The nanobody covered a patch of DinB, a damage-inducible protein from Spirochaetota, where the end of a helix ran out into a loop beside a short helix-and-loop segment from earlier in the chain. This surface offered polar side chains, exposed backbone and a few nonpolar groups. All structures and binding effects described here were computed, not measured, and may be mistaken.

Target sequence: MKLVLQRLAEYNDQAATAMLNIIAAAPADLASQDVGVYFKSIDGITEHMAWAIALWLQRYASFGSYACLAGQAIISADLQALRATIKGDRAKTIALLRETGALLSRFVAELPESEFERRVRYRSTNGQELERTLWHTIFQVLNHGTHHRGEISAILDQHGIANDFNSFVSYVS

Starting nanobody, numbered sequentially and not by an antibody scheme: QVQLQESGGGLVQPGGSLRLSCAASGSTFSDYNMGWYRQPPGKQREWVATINTRGRTFYADSVKGRFAISRDNAKNTVYLQMNDLKPEDTAVYYCNAGTKTEQSWGQGTQVTVSS

Structure prediction before any mutation:
Amino acid sequence: MKLVLQRLAEYNDQAATAMLNIIAAAPADLASQDVGVYFKSIDGITEHMAWAIALWLQRYASFGSYACLAGQAIISADLQALRATIKGDRAKTIALLRETGALLSRFVAELPESEFERRVRYRSTNGQELERTLWHTIFQVLNHGTHHRGEISAILDQHGIANDFNSFVSYVS
Amino acid sequence: QVQLQESGGGLVQPGGSLRLSCAASGSTFSDYNMGWYRQPPGKQREWVATINTRGRTFYADSVKGRFAISRDNAKNTVYLQMNDLKPEDTAVYYCNAGTKTEQSWGQGTQVTVSS
Repeated sequence: MKLVLQRLAEYNDQAATAMLNIIAAAPADLASQDVGVYFKSIDGITEHMAWAIALWLQRYASFGSYACLAGQAIISADLQALRATIKGDRAKTIALLRETGALLSRFVAELPESEFERRVRYRSTNGQELERTLWHTIFQVLNHGTHHRGEISAILDQHGIANDFNSFVSYVS
Repeated sequence: QVQLQESGGGLVQPGGSLRLSCAASGSTFSDYNMGWYRQPPGKQREWVATINTRGRTFYADSVKGRFAISRDNAKNTVYLQMNDLKPEDTAVYYCNAGTKTEQSWGQGTQVTVSS
């Protein structure tokens, strides 16, 4: 269990880094163009990805005392203010996604094996109280990253921008 | 690897038109997404237009409605029709061909819009 999720978290961080290097080099008009997907553009998807990991890291910090999360600025940030801060700011969005991906990978690596089956409670974004198994939520956030990297890869493909960050086996040995 | 050669650049008055061509050789052209980029004097290269392998087109906001990208797979050529040209369209225009794993650029053609 832990080894699989740990490898997925490492992949999530490394694949996002490779993707963000491509986005940082891309022309601004191309990255901001509304291409008709739900989050509209490469920038919109990237903003959502960064915000979603930040939300989950705050939830994880509420589930227990985890040294790697303690004292991190992202854990105490106002998420609504954070979302407003990164909106339309590619450099801040890239920085946030890098920070949250690295912290998520560290959290999974340091999480004791016994914690993965633990039941956790949190409130959904629409106010519903939920109870879940912790490792299901970890898989959820990692799978969410894979989904959105797929969307960004497809947009890059439309423009003929080379990208090869969606191969898990390329990141593990 | 695909090789690209642009042509059709030149000097034109504001409000005028130009048609750029980009001829491809050395690979199967129909497999490539094709694009036009430009580098204005003293500025970074910026995206202008894309036409994918299925003929869907995309345009930067600054050129939408004035420029039209097209492709002729039988002639291995992509075109950029530029209408209602403005001084800010002055740049070196580059043809780009790409796949998921490959990128190629032409040498560029100068477009100058000046009265």

The binder's framework residues Y37 and W47 lay against the target segment around P27. Its CDR2 met the target's Q158 and H159 at the helix end, while CDR1 and CDR3 reached the target's D157 and the loop beginning at G160. Each candidate was made from the template, the best design so far, and compared with it. All mutations were in the binder.

## Candidate 1: position 100

K100R, in CDR3, weakened predicted binding. The lysine had formed a salt bridge with the target's D157 and hydrogen bonds to its S153 and N163. Arginine kept the charge but could not be placed reliably, so charge alone seemed insufficient in this setting.

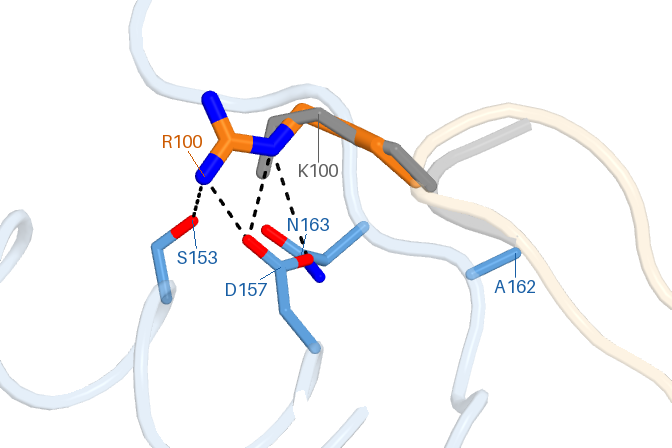
K100R near target residues S153, D157 and N163, with the old side chain gray, the new one orange and the target's residues blue. Here and below, any dashes link polar atoms that lie close in one sampled model; the text goes by what most predictions agree on, which may be fewer bonds.

## Candidate 2: positions 58 and 102

F58V+E102Q ranked worse. In CDR2, F58 had rested on the target's Q158 and H159, while E102 in CDR3 only grazed the target loop. The new binding geometry was uncertain. Loss of the broad aromatic face was a plausible cause, though neither mutation was tested alone.

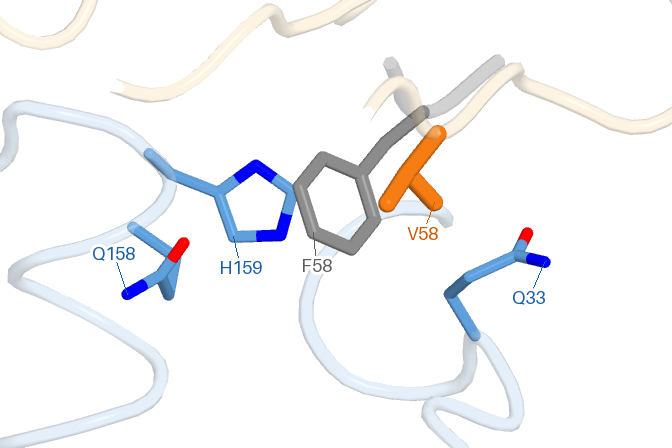
F58V beside target residues Q33, Q158 and H159.

## Candidate 3: position 33

With N33I, predicted affinity decreased sharply. This CDR1 asparagine had hydrogen-bonded to the backbone of the target's D157 and lain against its G160. No dependable complex emerged with isoleucine, whose branched side chain may have fitted poorly so near the target's main chain.

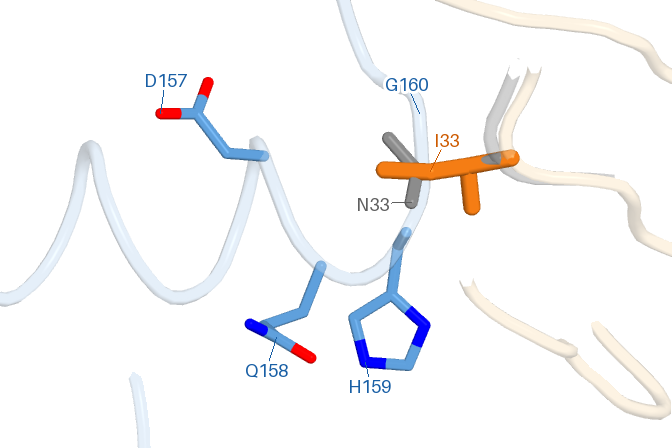
N33I facing target residues D157 to G160.

## Candidate 4: positions 33, 100 and 101

N33A+K100R+T101Y ranked better and became the template. A33 gave up the asparagine's hydrogen bond and only brushed the target, so that bond was dispensable here. R100 kept the salt bridge to the target's D157, the hydrogen bond to its S153 and the backbone pairing with its N163, and also packed against D157 and N163.

In CDR3, T101 had scarcely reached the target's A162, whereas Y101 lay on its D164. The binder's Q103 also settled against the target's G160 and I161. Since K100R alone had ranked worse, the gain presumably depended on one or both companion mutations.

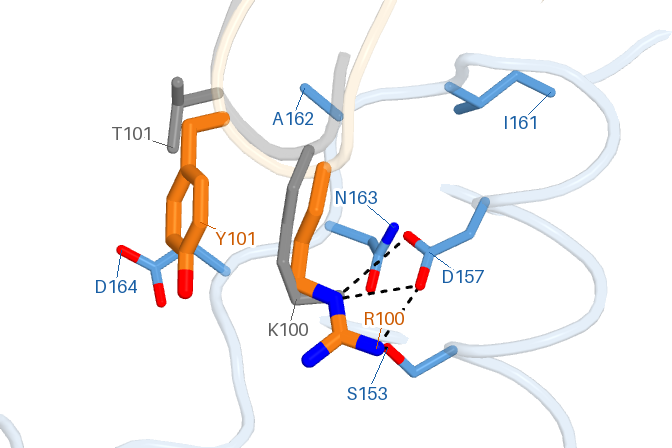
K100R and T101Y with target residues S153, D157, N163 and D164.

## Candidate 5: positions 56, 58 and 98

R56Y+F58Y+G98A was predicted to impair binding severely. R56 in CDR2 had only skimmed the target's V35, and G98 in CDR3 its G160, while F58 had covered its Q33, Q158 and H159. An added hydroxyl at 58 or methyl at 98 might have crowded the interface, but the model was too uncertain to separate the mutations.

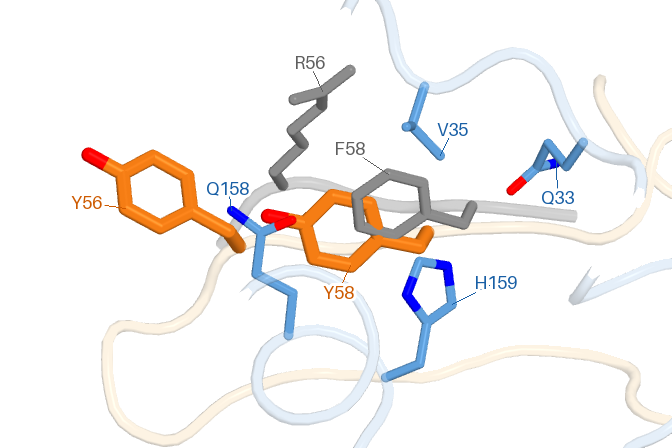
R56Y and F58Y near target residues Q33, V35, Q158 and H159.

## Candidate 6: position 98

Predicted binding was much weaker with G98L, and no credible arrangement of the complex was found. The glycine's faint contact with the target's G160 had evidently understated its importance. There may have been no room for a side chain, or CDR3 may have needed glycine's backbone freedom.

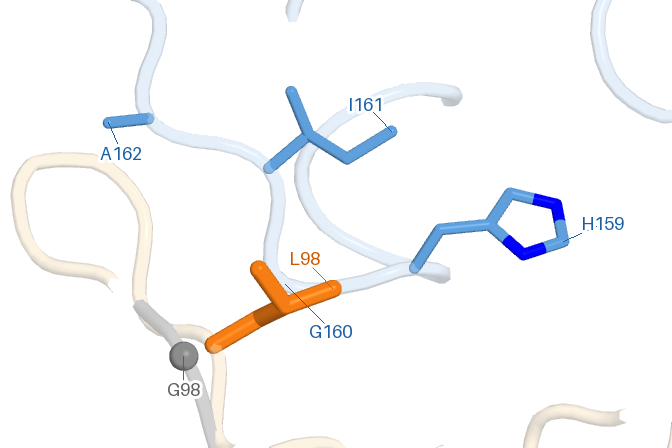
G98L laid onto the template's pose, beside target residues H159 to A162.

## Candidate 7: positions 59 and 100

Y59F+R100A ranked far worse and could not be positioned with confidence. Y59 in CDR2 had bonded to the target's Q33 through its backbone, which phenylalanine could in principle also do. Alanine could not replace the arginine's interactions with the target's D157 and S153, making R100A the likelier cause.

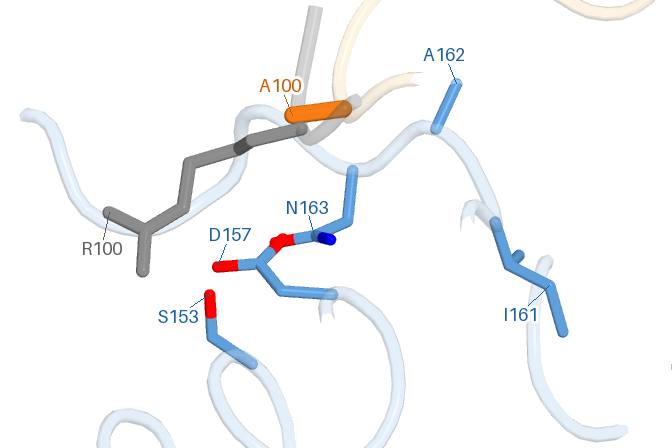
R100A opposite target residues S153, D157 and N163.

## Candidate 8: position 96

N96Q greatly increased predicted affinity and was carried forward. At the base of CDR3, asparagine had made only glancing contact with the target's H159 and G160. Glutamine, longer by a methylene group, formed a hydrogen bond to the G160 backbone. The binder's Q103 meanwhile traded its packing on the target's G160 and I161 for a hydrogen bond to the backbone of A162. The extra reach apparently let the same amide chemistry engage the exposed loop.

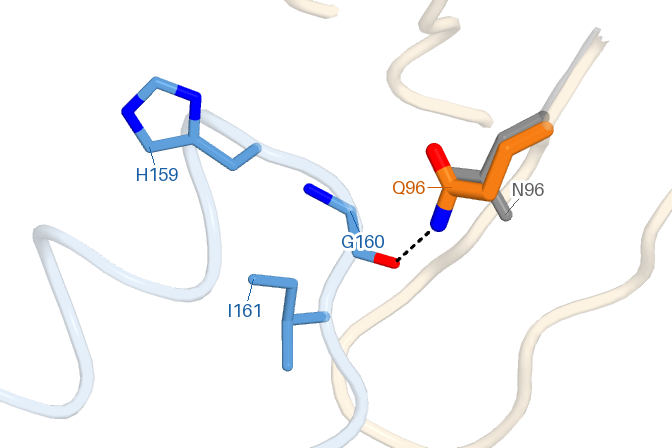
N96Q beside target residues H159, G160 and I161.

## Candidate 9: positions 50 and 59

T50S+Y59D strengthened predicted binding and gave the next template. Both mutations lay in CDR2. Serine preserved the threonine's hydrogen bond and packing with the target's H159, and D59 kept the backbone bond to its Q33. The binder's Q103 gained packing on the target's A162, but these nearly unchanged contacts did not clearly explain the improvement.

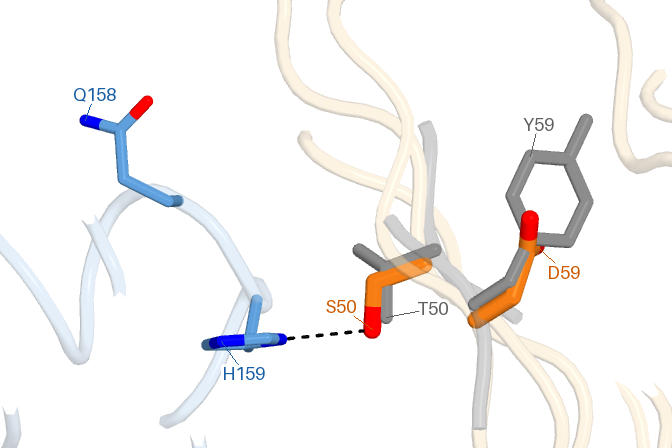
T50S and Y59D, shown with target residues Q158 and H159.

## Candidate 10: positions 51 and 103

For I51L+Q103K, predicted affinity decreased steeply and the binding mode was unresolved. I51 in CDR2 had hardly met the target's Q158, whereas Q103 in CDR3 had both bonded to and packed on its A162. Lysine can donate hydrogen bonds but cannot accept them as an amide does, and may have suited that backbone poorly. An effect of I51L could not be excluded.

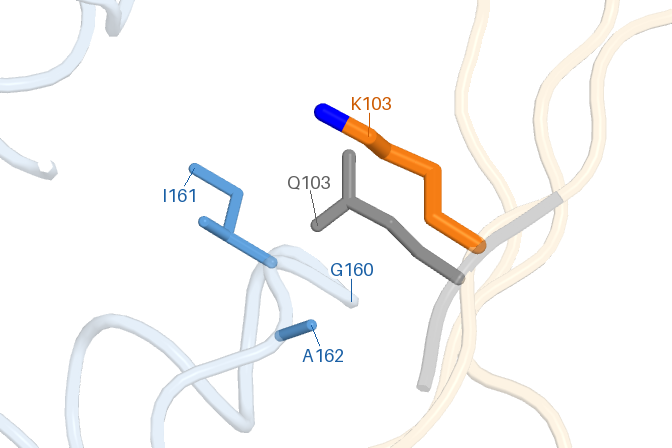
Q103K next to target residues G160, I161 and A162.

## Candidate 11: positions 50, 98 and 100

S50G+G98R+R100N ranked much worse, with no trustworthy model of the complex. The mutations removed the hydroxyl that had bonded to the target's H159, put a long side chain near its G160, and withdrew the charge paired with its D157. Any of these could have contributed.

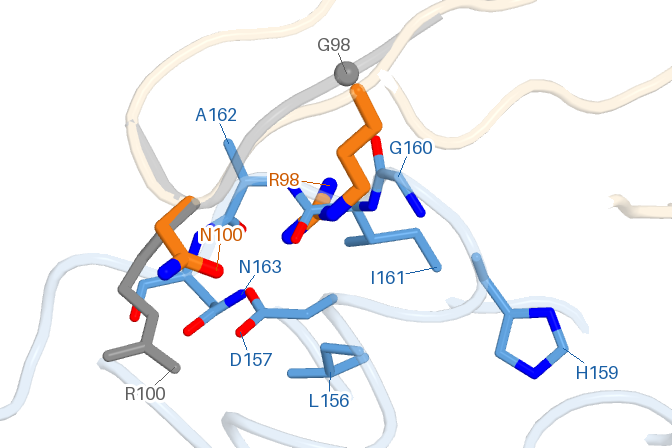
G98R and R100N laid onto the template's pose, near target residues D157, G160 and N163.

## Candidate 12: positions 50 and 58

S50D+F58L made predicted binding far weaker. D50 kept the serine's contacts with the target's H159 and added a hydrogen bond to its Q158, as did the backbone of the binder's R56. However, L58 packed only on Q158, where phenylalanine had also covered the target's V35 and H159, and the binder's D59 lost its bond to the target's Q33. The new hydrogen bonds seemingly did not repay these losses or the possible cost of burying a carboxylate.

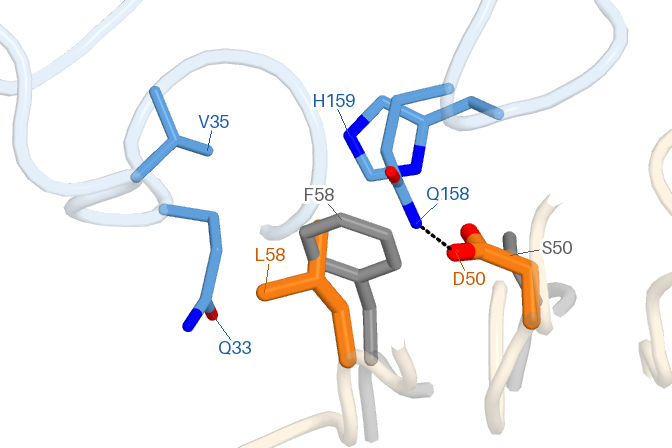
S50D and F58L among target residues Q33, V35, Q158 and H159.

## Candidate 13: positions 58, 98 and 100

F58I+G98L+R100Y was predicted to impair binding greatly, and its placement was unreliable. It removed the ring over the target's H159 and the salt bridge to its D157. It also repeated G98L, near the target's G160, which had been very damaging alone, so little could be learned about the other mutations.

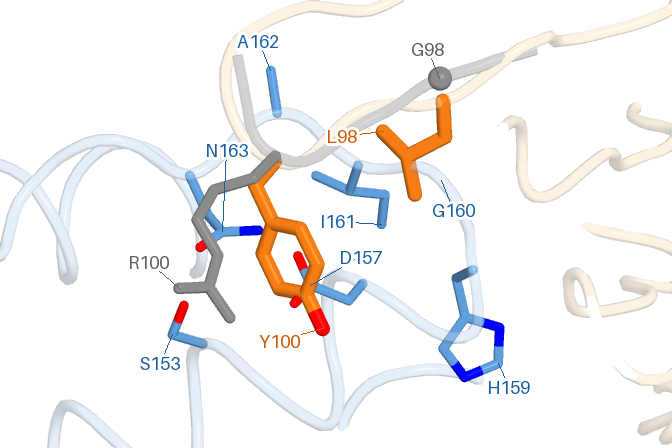
G98L and R100Y laid onto the template's pose, with target residues S153, D157, G160 and N163.

## Candidate 14: positions 58 and 102

Predicted affinity decreased with F58H+E102F. Histidine still lay on the target's Q158 and H159 but no longer reached its V35, and F102, like the glutamate, merely grazed its A162. The binder's R100 and Q103 also lost packing on the target's D157 and A162, respectively. The smaller, more polar ring may have been an incomplete substitute for phenylalanine, although its effect was not isolated.

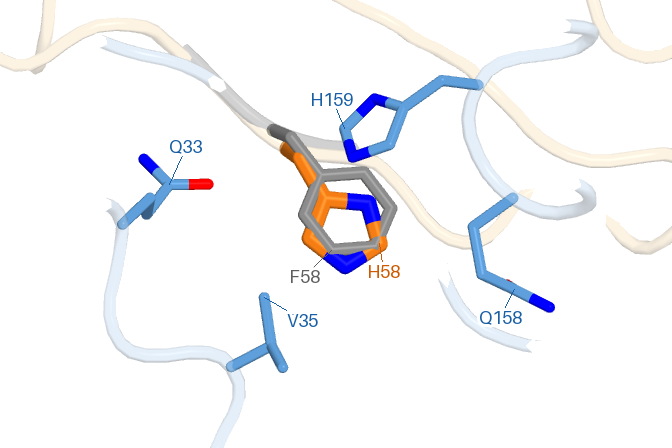
F58H beside target residues Q33, V35, Q158 and H159.

## Candidate 15: positions 98 and 100

G98F+R100K ranked far worse and yielded no convincing complex. Lysine had paired with the target's D157 in the starting design, so suspicion fell mainly on the bulky ring introduced near the target's G160, consistent with G98L.

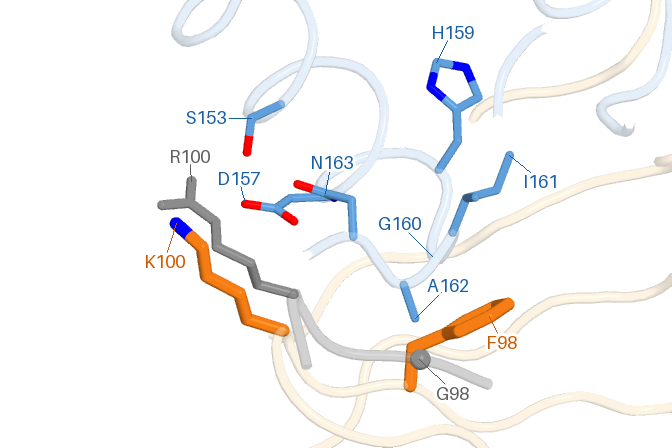
G98F and R100K near target residues S153, D157, G160 and N163.

## Candidate 16: position 100

R100N left predicted binding weaker. Asparagine hydrogen-bonded to the target's D157 and N163 and retained the backbone pairing with N163. It lost the salt bridge, the arginine's packing and the bond to the target's S153, while the binder's Y37 came away from the target's P27. A short, neutral side chain thus appeared able to maintain the binding mode without matching a long, charged one.

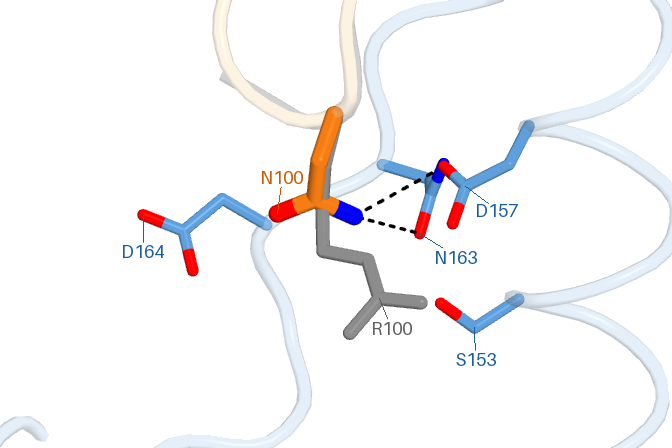
R100N with target residues S153, D157, N163 and D164.

## What the target wanted from a binder

The best design was candidate 9, which carried N33A+T50S+Y59D+N96Q+K100R+T101Y. It ranked far better than the start, and its interface was predicted with confidence.

Final sequence: QVQLQESGGGLVQPGGSLRLSCAASGSTFSDYAMGWYRQPPGKQREWVASINTRGRTFDADSVKGRFAISRDNAKNTVYLQMNDLKPEDTAVYYCQAGTRYEQSWGQGTQVTVSS

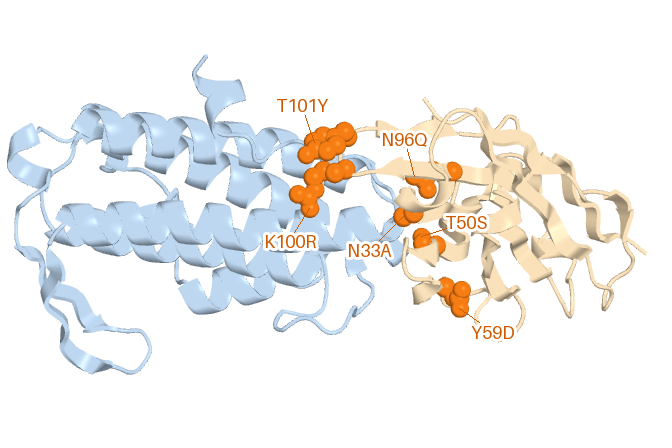
The final complex, with the target pale blue, the binder pale orange and the side chains that differ from the start as orange spheres.

The predictions favored polar side chains long enough to reach the target's helix end and loop. In the binder, these were Q96 for the backbone of G160, Q103 for the backbone of A162, and a long, positive residue at 100 for D157 and S153. Arginine served there in the final design, though it had not helped alone.

They also favored a small hydroxyl residue at binder position 50 against the target's H159, and phenylalanine at 58 across the target's V35, Q158 and H159, although mutations at both positions always came with others. The binder's Y101 covered the target's D164, and its A33 lay close to the helix end. Its Y37 and W47, which packed on the target segment around P27, and N52, which bonded to the target's Q158, were never varied.

The predictions argued against isoleucine at binder position 33, loss of the charge at 100 and, less directly, substitutes for F58. Every candidate that replaced the binder's G98 ranked far worse, so they favored keeping that glycine despite its minimal contact with the target.